# Reading a minibinder's interface with a PSP1 C-terminal domain protein

The target, a PSP1 C-terminal domain-containing protein from unclassified Spartobacteria: MGLEHTGVLDAFAYDSRRDLLVLAMYETRPWGKEDQQILQLQEKLNAYASFILDGEMAESFPQYAGKTVEIQLRTRHLPDPLALGLLQQAREQFALQQIQLETIQIDPAEEVLPDATGSCGCGGNTCC

The starting minibinder, 63 residues long: QPSRARRRLFSDYSYYRFRLRRGGVDIDIEIYIPTEVAASEGYGEYLYYFYRFIRWLFRRALQ

Here is the predicted structure of the unmutated complex.
């Protein structure tokens, strides 16, 4: 698990309510501390795209053929500007292939309590 | 899983299924985690990250 293992899919889920496949990758390290980190991110994003587009997903999971796919970078720390730039470029390229890319910060300390707030931090007209 | 030895993104996995069937709601979440990932992270860290993922999936599905 993690960006250090670029040839491994960290998690794959199907959500029947939204009819959506979610491919997750994890990063627990702080951003900008290790030179290879950005290359690992790029390589793992490319590996996930190949899994989706080059037939491995359809071979391994024919029951999910044609489903909408979302790639998630699940990160402990906020990405730095370099990683954000790469993620934005990847998001634009994946959108051309009907693949969604989302970045989700995971908080290890308070995930049980913050859920109970009942309000969303979304931009003024919708909840998250 | 020798058929995928040269391309090793996904070959052996642990499978988890979480289903809620209540009052006209039918949410079925199926999760596949490579066996190597499940084994390599240590038990507590594995449970933490996948608990967060499962919970996120259910929260989005219940909206």
């Amino acid at each position: 698990m993690g960006l250090e293992h670029t040839g491994v899919l960290d998690a794959f889920a199907y959500d029947s309510r939204r009819d959506l496949l979610v491919l997750a990758m994890y990063e627990t390290r702080p951003w900008g501390k290790e030179d290879q980190q950005i290359l690992q991110l790029q390589e793992k994003l490319n590996a996930y795209a190949s899994f989706i587009l080059d037939g491995e997903m359809a071979e391994s999971f024919p029951q999910y053929a044609g489903k909408t796919v979302e790639i998630q970078l699940r990160t402990r720390h906020l990405p730095d500007p370099l990683a954000l730039g790469l993620l934005q470029q990847a998001r634009e390229q994946f959108a051309l292939q009907q693949i969604q890319l989302e970045t989700i910060q995971i908080d290890p300390a308070e995930e049980v309590l913050p859920d109970a707030t009942g309000s969303c931090g979304c931009g003024g007209n919708t909840c998250c | 899983q020798p058929s995928r030895a040269r391309r090793r993104l996904f070959s052996d996995y642990s499978y988890y299924r979480f289903r809620l069937r209540r009052g006209g709601v039918d949410i079925d979440i199926e999760i596949y985690i490579p066996t190597e990932v499940a084994a390599s992270e240590g038990y507590g860290e594995y449970l933490y990250y996948f608990y967060r993922f499962i919970r996120w999936l259910f929260r989005r599905a219940l909206q």

The binder's second strand pairs with the target's backbone from Phe12 to Ser16. Its N-terminal loop sets Leu9 and Phe10 against a hydrophobic patch around target Leu9 and Phe51, while its second helix lays Tyr49, Phe50, Phe53 and Trp56 across the target's sheet.

All structures and binding effects here come from computation, and none has been measured. Each round starts from the running best, and its replacements carry forward only if they improve on it.

## The paired strand and the second helix

Round 1. What happens when the binder takes D28W, V37W, Y48F and A61G together?

Prediction: Affinity is expected to stay about the same. Binder Trp28 keeps the backbone bonds to target Ser16 and adds packing against Tyr14, while binder Trp37 reaches target Val8. However, binder Phe48 lacks the hydroxyl that bonded to target Asp107, and binder Tyr32 loses target Tyr64. Gains and losses may cancel.

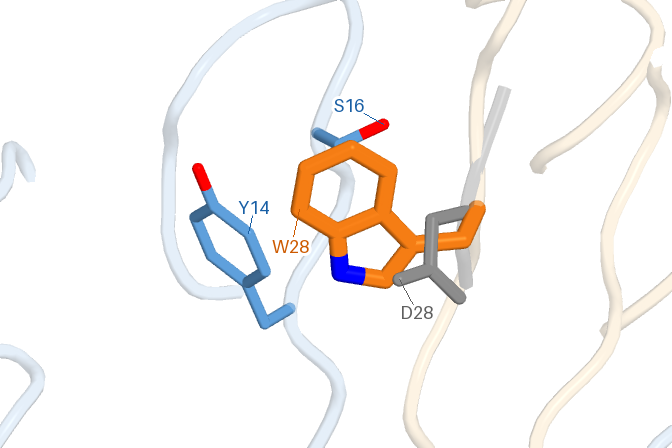
D28W beside target Tyr14 and Ser16, with the old binder overlaid on the new pose, the old side chain gray, the new one orange and target residues blue. The close-ups each come from a single predicted structure, whose polar contacts are dashed; a bond that most other predictions lack is treated as absent in the text.

Round 2. How does the strand respond to I29V and I31R?

Prediction: This variant is expected to be a weaker binder, and it cannot be placed reliably. Binder Ile31 rests against target Ala13, so a long, charged arginine may fit poorly there, although I29V could contribute.

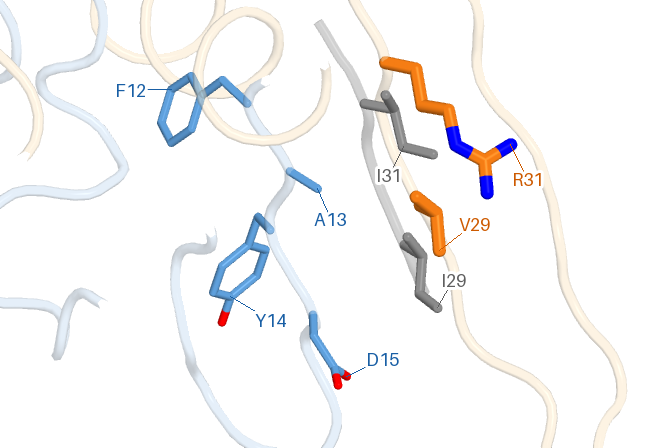
I31R and I29V overlaid on the earlier pose, near target Phe12, Ala13, Tyr14 and Asp15.

Round 3. What about R52N and F53Y in the helix?

Prediction: The pair is computed to be unfavorable, with no dependable pose. Asparagine cannot reproduce binder Arg52's salt bridge to target Glu111, and tyrosine brings a hydroxyl to the largely nonpolar surface of target Ala11, Ala13, Val22 and Ala24. Either could be costly.

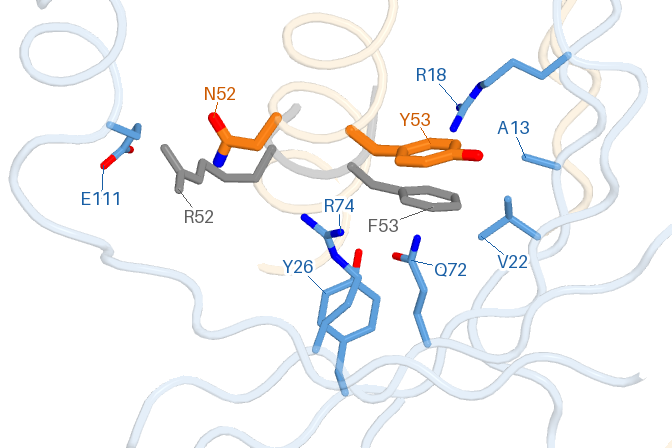
F53Y and R52N overlaid on the earlier pose, with target residues including Ala13, Val22, Arg74 and Glu111.

Round 4. What does removing a hydroxyl through Y49F do?

Prediction: The replacement is computed to be roughly neutral. The ring still lies against target Tyr26, Thr28 and Ile106, and now meets Met1. The hydrogen bond to target Tyr26 survives because it uses the binder's backbone.

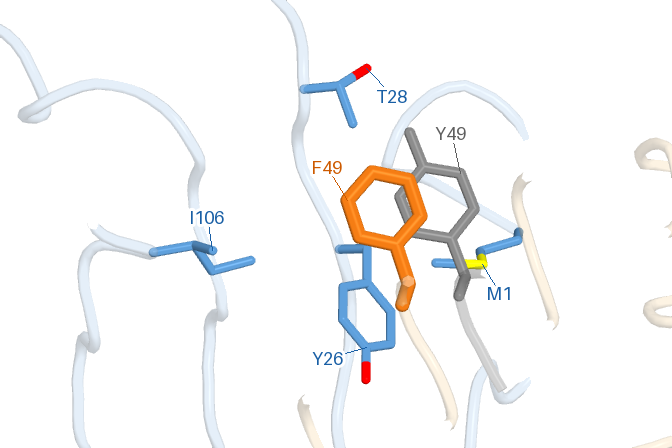
Y49F among target Met1, Tyr26, Thr28 and Ile106.

## The loop, the strand and the end of the helix

Round 5. Does reversing a loop charge with R7E matter?

Prediction: Little change in affinity is expected. Binder Arg7 only grazes target Glu56, and glutamate makes no lasting contact, which suggests a peripheral position.

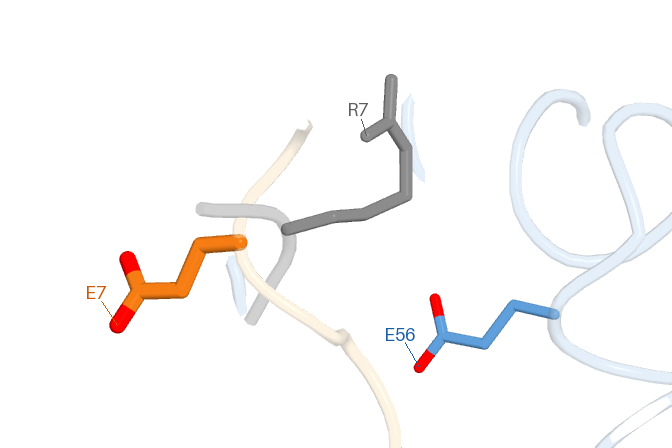
R7E near target Glu56.

Round 6. What follows from R7Y, D26I, Y32M and E41M?

Prediction: Together they are expected to reduce affinity, and the pose is uncertain. Of the original residues, only binder Tyr32 is well engaged, nestling against target Phe12, Phe61 and Tyr64 and hydrogen-bonding to the last. Losing that ring is a plausible cause, though it is not isolated here.

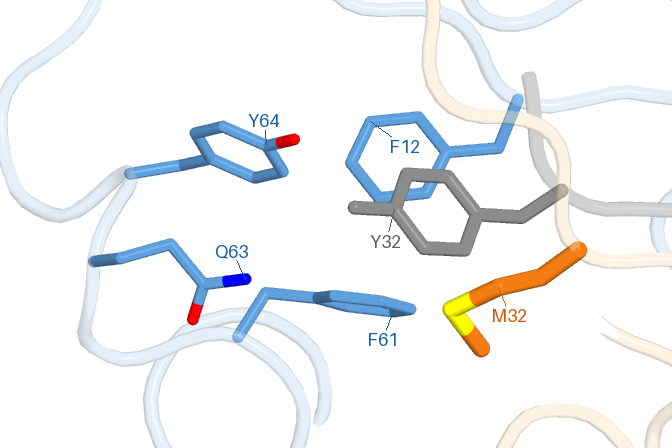
Y32M overlaid on the earlier pose, beside target Phe12, Phe61, Gln63 and Tyr64.

Round 7. How do two hydrophobic strand replacements, I27V and I33M, fare?

Prediction: They are expected to enhance affinity, and both enter the running best. Their own contacts do not explain it: binder Val27 touches target Arg17 less, and binder Met33 has no steady partner. Elsewhere, binder Ile29, Tyr46 and Arg52 gain contacts with target Asp15, Met1 and Ile106, respectively, while other contacts lapse, so the binder may settle differently.

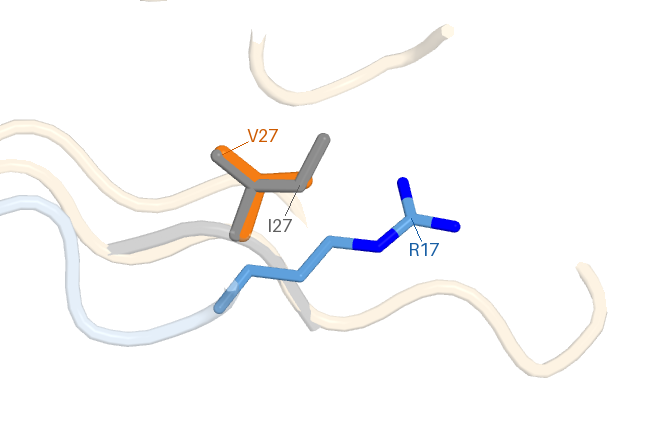
I27V beside target Arg17, with the old binder overlaid on the new pose.

Round 8. What would Y13E and A61V do?

Prediction: A much weaker binder is expected, with no trustworthy placement. In the running best, binder Tyr13 leans on target Leu9 and bonds to its backbone, while binder Ala61's backbone bonds to target Arg17. Glutamate may suit the hydrophobic patch poorly, and branched valine may disturb the helix end.

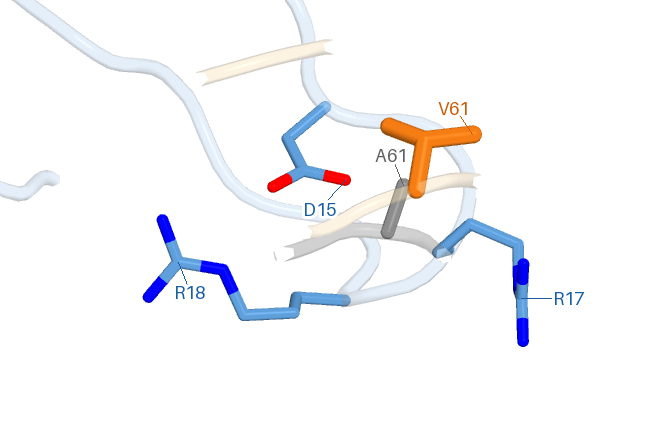
A61V near target Asp15, Arg17 and Arg18.

Round 9. And I31F, R60I, L62V and Q63N?

Prediction: The set is computed to be strongly unfavorable, leaving the pose unresolved. Binder Arg60 sits near the like charge of target Arg18, but also packs against it and forms a salt bridge with target Glu70. Isoleucine cannot make that bridge. The other replaced residues only brush the target, although a bulkier Phe31 could crowd the strand.

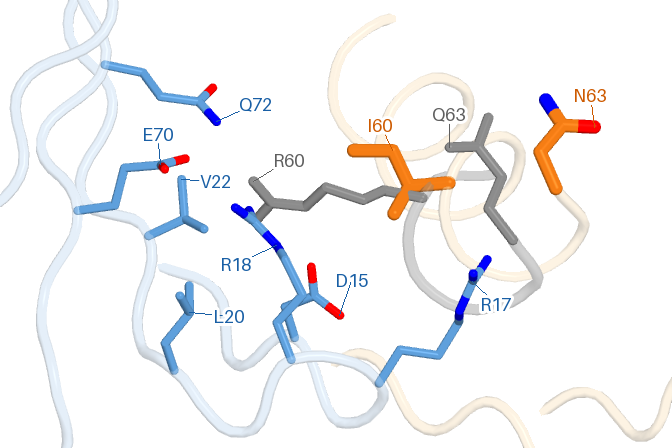
R60I and Q63N, with target residues including Arg17, Arg18 and Glu70.

Round 10. What does D28T do alone?

Prediction: It is expected to give a stronger binder and joins the running best. Backbone bonds to target Ser16 are unchanged, while binder Val27 gains packing against target Arg17 and binder Tyr48 bonds to target Glu111. Threonine favors strands more than aspartate does, so it may steady the pairing.

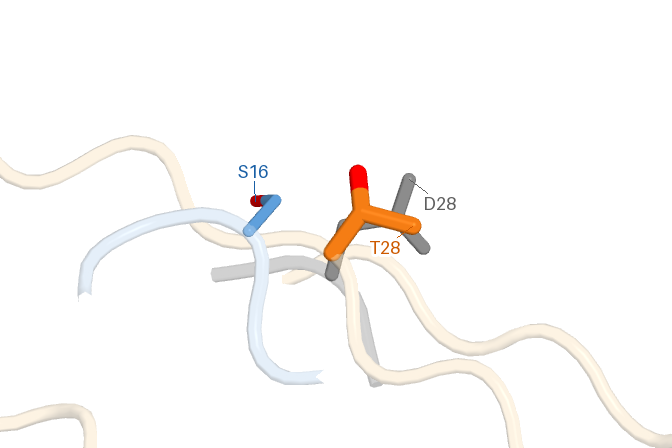
D28T beside target Ser16.

## The hydrophobic patch and the neighboring strand

Round 11. Where do R8V, L9G, T28D and Y43F lead?

Prediction: They are expected to reduce affinity sharply. Binder Leu9 covers target Leu9 and Phe51, and glycine gives up that packing while probably loosening the loop. T28D also undoes the previous gain, so the cost may be shared. Binder positions 8 and 43 make little contact before or after.

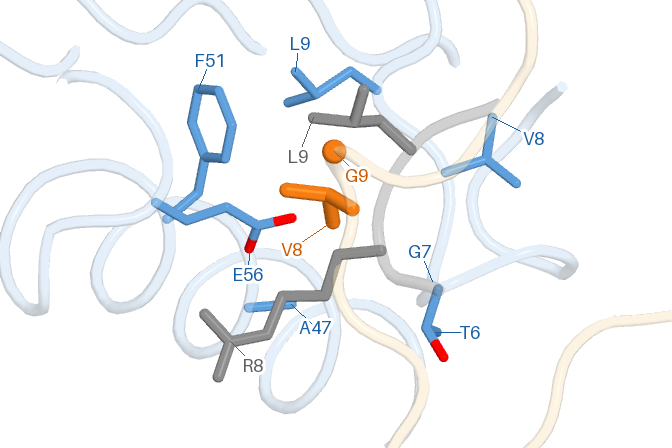
R8V and L9G, with target residues including Leu9, Phe51 and Glu56.

Round 12. What comes of R8I, Y43L, Y51N and L57V?

Prediction: This combination is computed to be highly unfavorable. Binder Ile8 occupies the patch around target Leu9 and Phe51, but binder Leu9 loses its place there, suggesting that the loop shifts. Binder Val57 also loses leucine's contact with target Val22. New contacts need not repay those they displace.

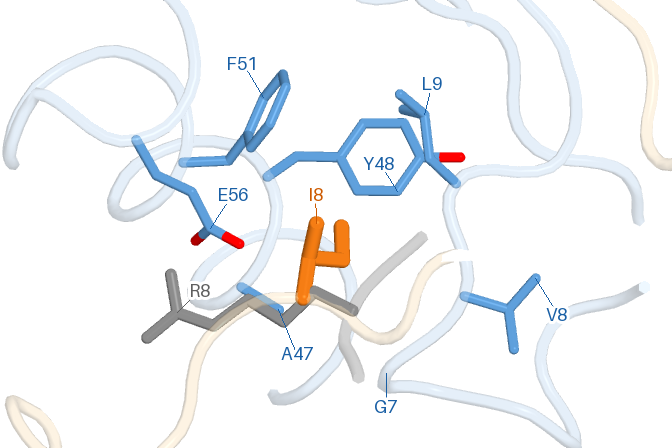
R8I, with target residues including Val8, Leu9, Tyr48 and Phe51.

Round 13. What is the effect of Y32N by itself?

Prediction: The variant is expected to be a far weaker binder. Asparagine keeps the backbone pairing and some packing with target Phe12, but loses target Phe61 and Tyr64, including the hydrogen bond. Binder Arg60's bridge to target Glu70 also disappears. Strand pairing apparently cannot substitute for a ring in this aromatic cluster.

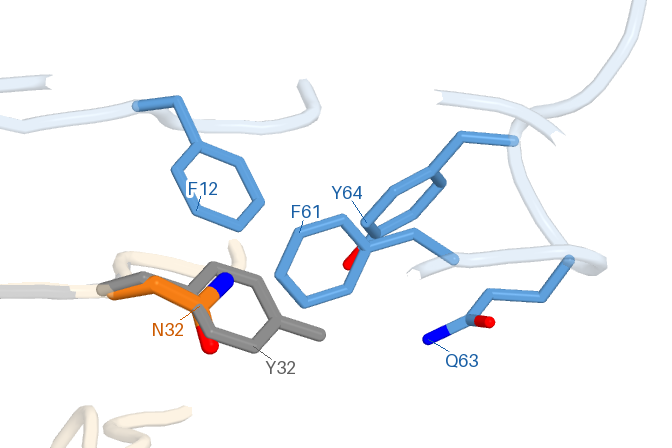
Y32N beside target Phe12, Phe61, Gln63 and Tyr64.

Round 14. Does the change of branching in L9I matter?

Prediction: Computed affinity is essentially unchanged. Isoleucine covers target Leu9 and Phe51 as leucine does, suggesting that either shape supplies enough hydrophobic bulk. The running best keeps leucine.

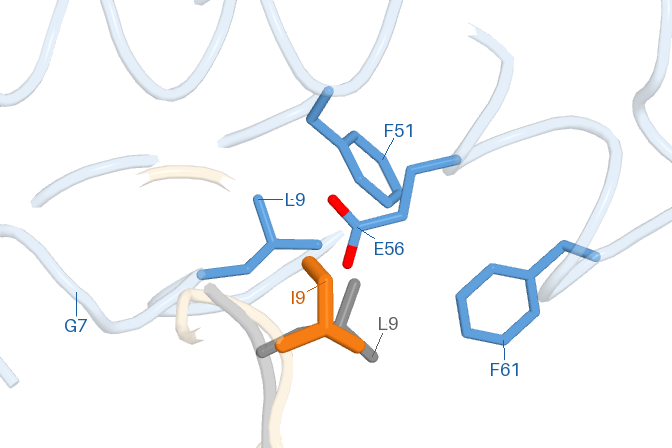
L9I, with target residues including Leu9, Phe51 and Phe61.

Round 15. How do V25E, P34N, Y51L and L57V play out?

Prediction: The set is computed to be favorable, and all four carry forward. Binder Asn34 trades proline's packing against target Asp10 for a hydrogen bond to target Leu9's backbone. Binder Val57 meets target Ala13 instead of Val22, while binder Glu25 and Leu51 make little or no contact. Binder Phe10 and Tyr13 also gain packing in the hydrophobic patch. A better-seated loop may explain the result, but no replacement can take sole credit.

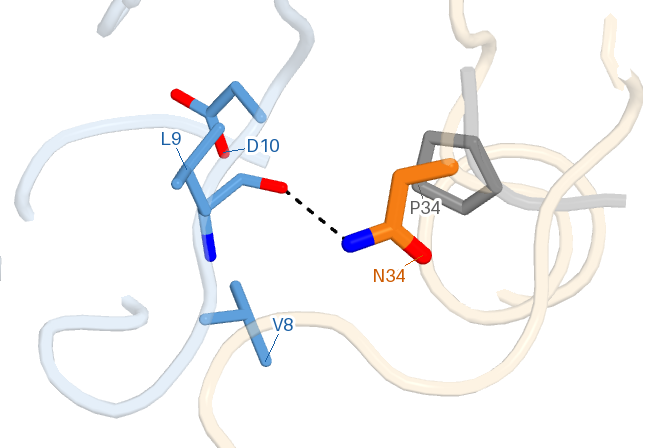
P34N beside target Val8, Leu9 and Asp10.

Round 16. What happens with L9G, N34Y, V37A and V57A?

Prediction: These are expected to reduce affinity greatly. Binder Leu9 now spans target Gly7, Val8, Leu9, Ala47, Tyr48 and Phe51, and glycine retains none of that. The alanines lose packing against target Val8 and Ala13. Binder Tyr34 gains contacts with target Val8 and Asp10, evidently without compensating.

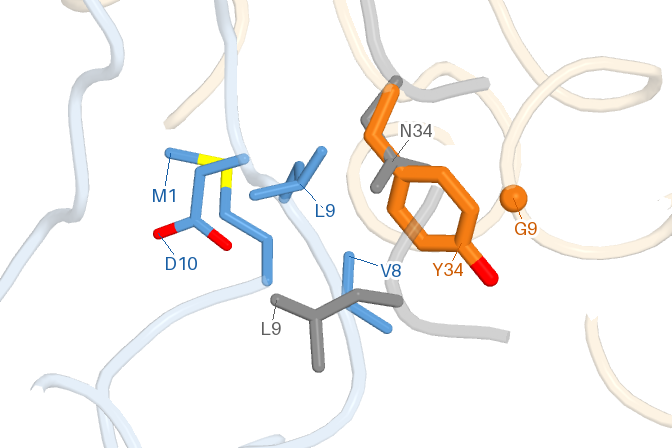
L9G and N34Y near target Met1, Val8, Leu9 and Asp10, with the old binder overlaid on the new pose.

Round 17. What does trimming a side chain with I31V do?

Prediction: An about equally strong binder is expected, so Ile31 stays. Both side chains only skim target Phe12 and Ala13. Binder Tyr48 loses target Glu111 with no evident cost.

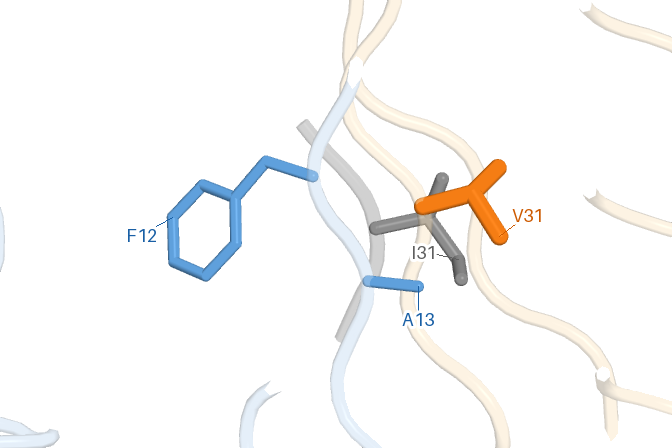
I31V beside target Phe12 and Ala13.

## The whole interface

The overall best design comes from round 15 and carries V25E, I27V, D28T, I33M, P34N, Y51L and L57V. It is expected to be a much stronger binder than the start, and its interface is modelled with confidence.

Its sequence: QPSRARRRLFSDYSYYRFRLRRGGEDVTIEIYMNTEVAASEGYGEYLYYFLRFIRWVFRRALQ

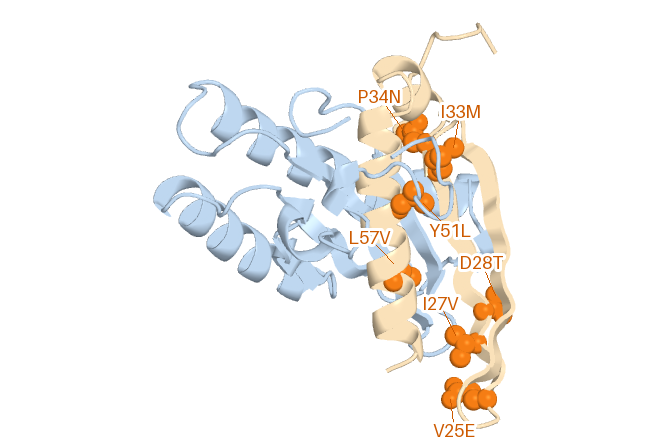
The final complex, with the target pale blue, the binder pale orange and side chains that differ from the start as orange spheres.

The predictions favor a binder strand that pairs with target Phe12, Tyr14 and Ser16, with threonine over aspartate at binder position 28 and tyrosine at 32 to join the target's aromatic cluster. Binder position 31 accepts isoleucine or valine, whereas arginine and phenylalanine appear only in unfavorable combinations. In the binder's loop, they favor leucine or isoleucine at 9, beside Phe10, to cover the hydrophobic patch.

On the binder's helix, the favored designs keep aromatic rings at 49, 50, 53 and 56 against the target's sheet. They also keep arginines at 52 and 60, within reach of target Glu110 and Glu111, and of Glu70, respectively.

The predictions argue most directly against replacing binder Tyr32 with a small polar residue. Less certainly, since these replacements come in groups, they discourage glycine at binder position 9, a competing isoleucine at 8, glutamate at 13, a hydroxyl at 53 and the loss of either salt-bridging helix arginine.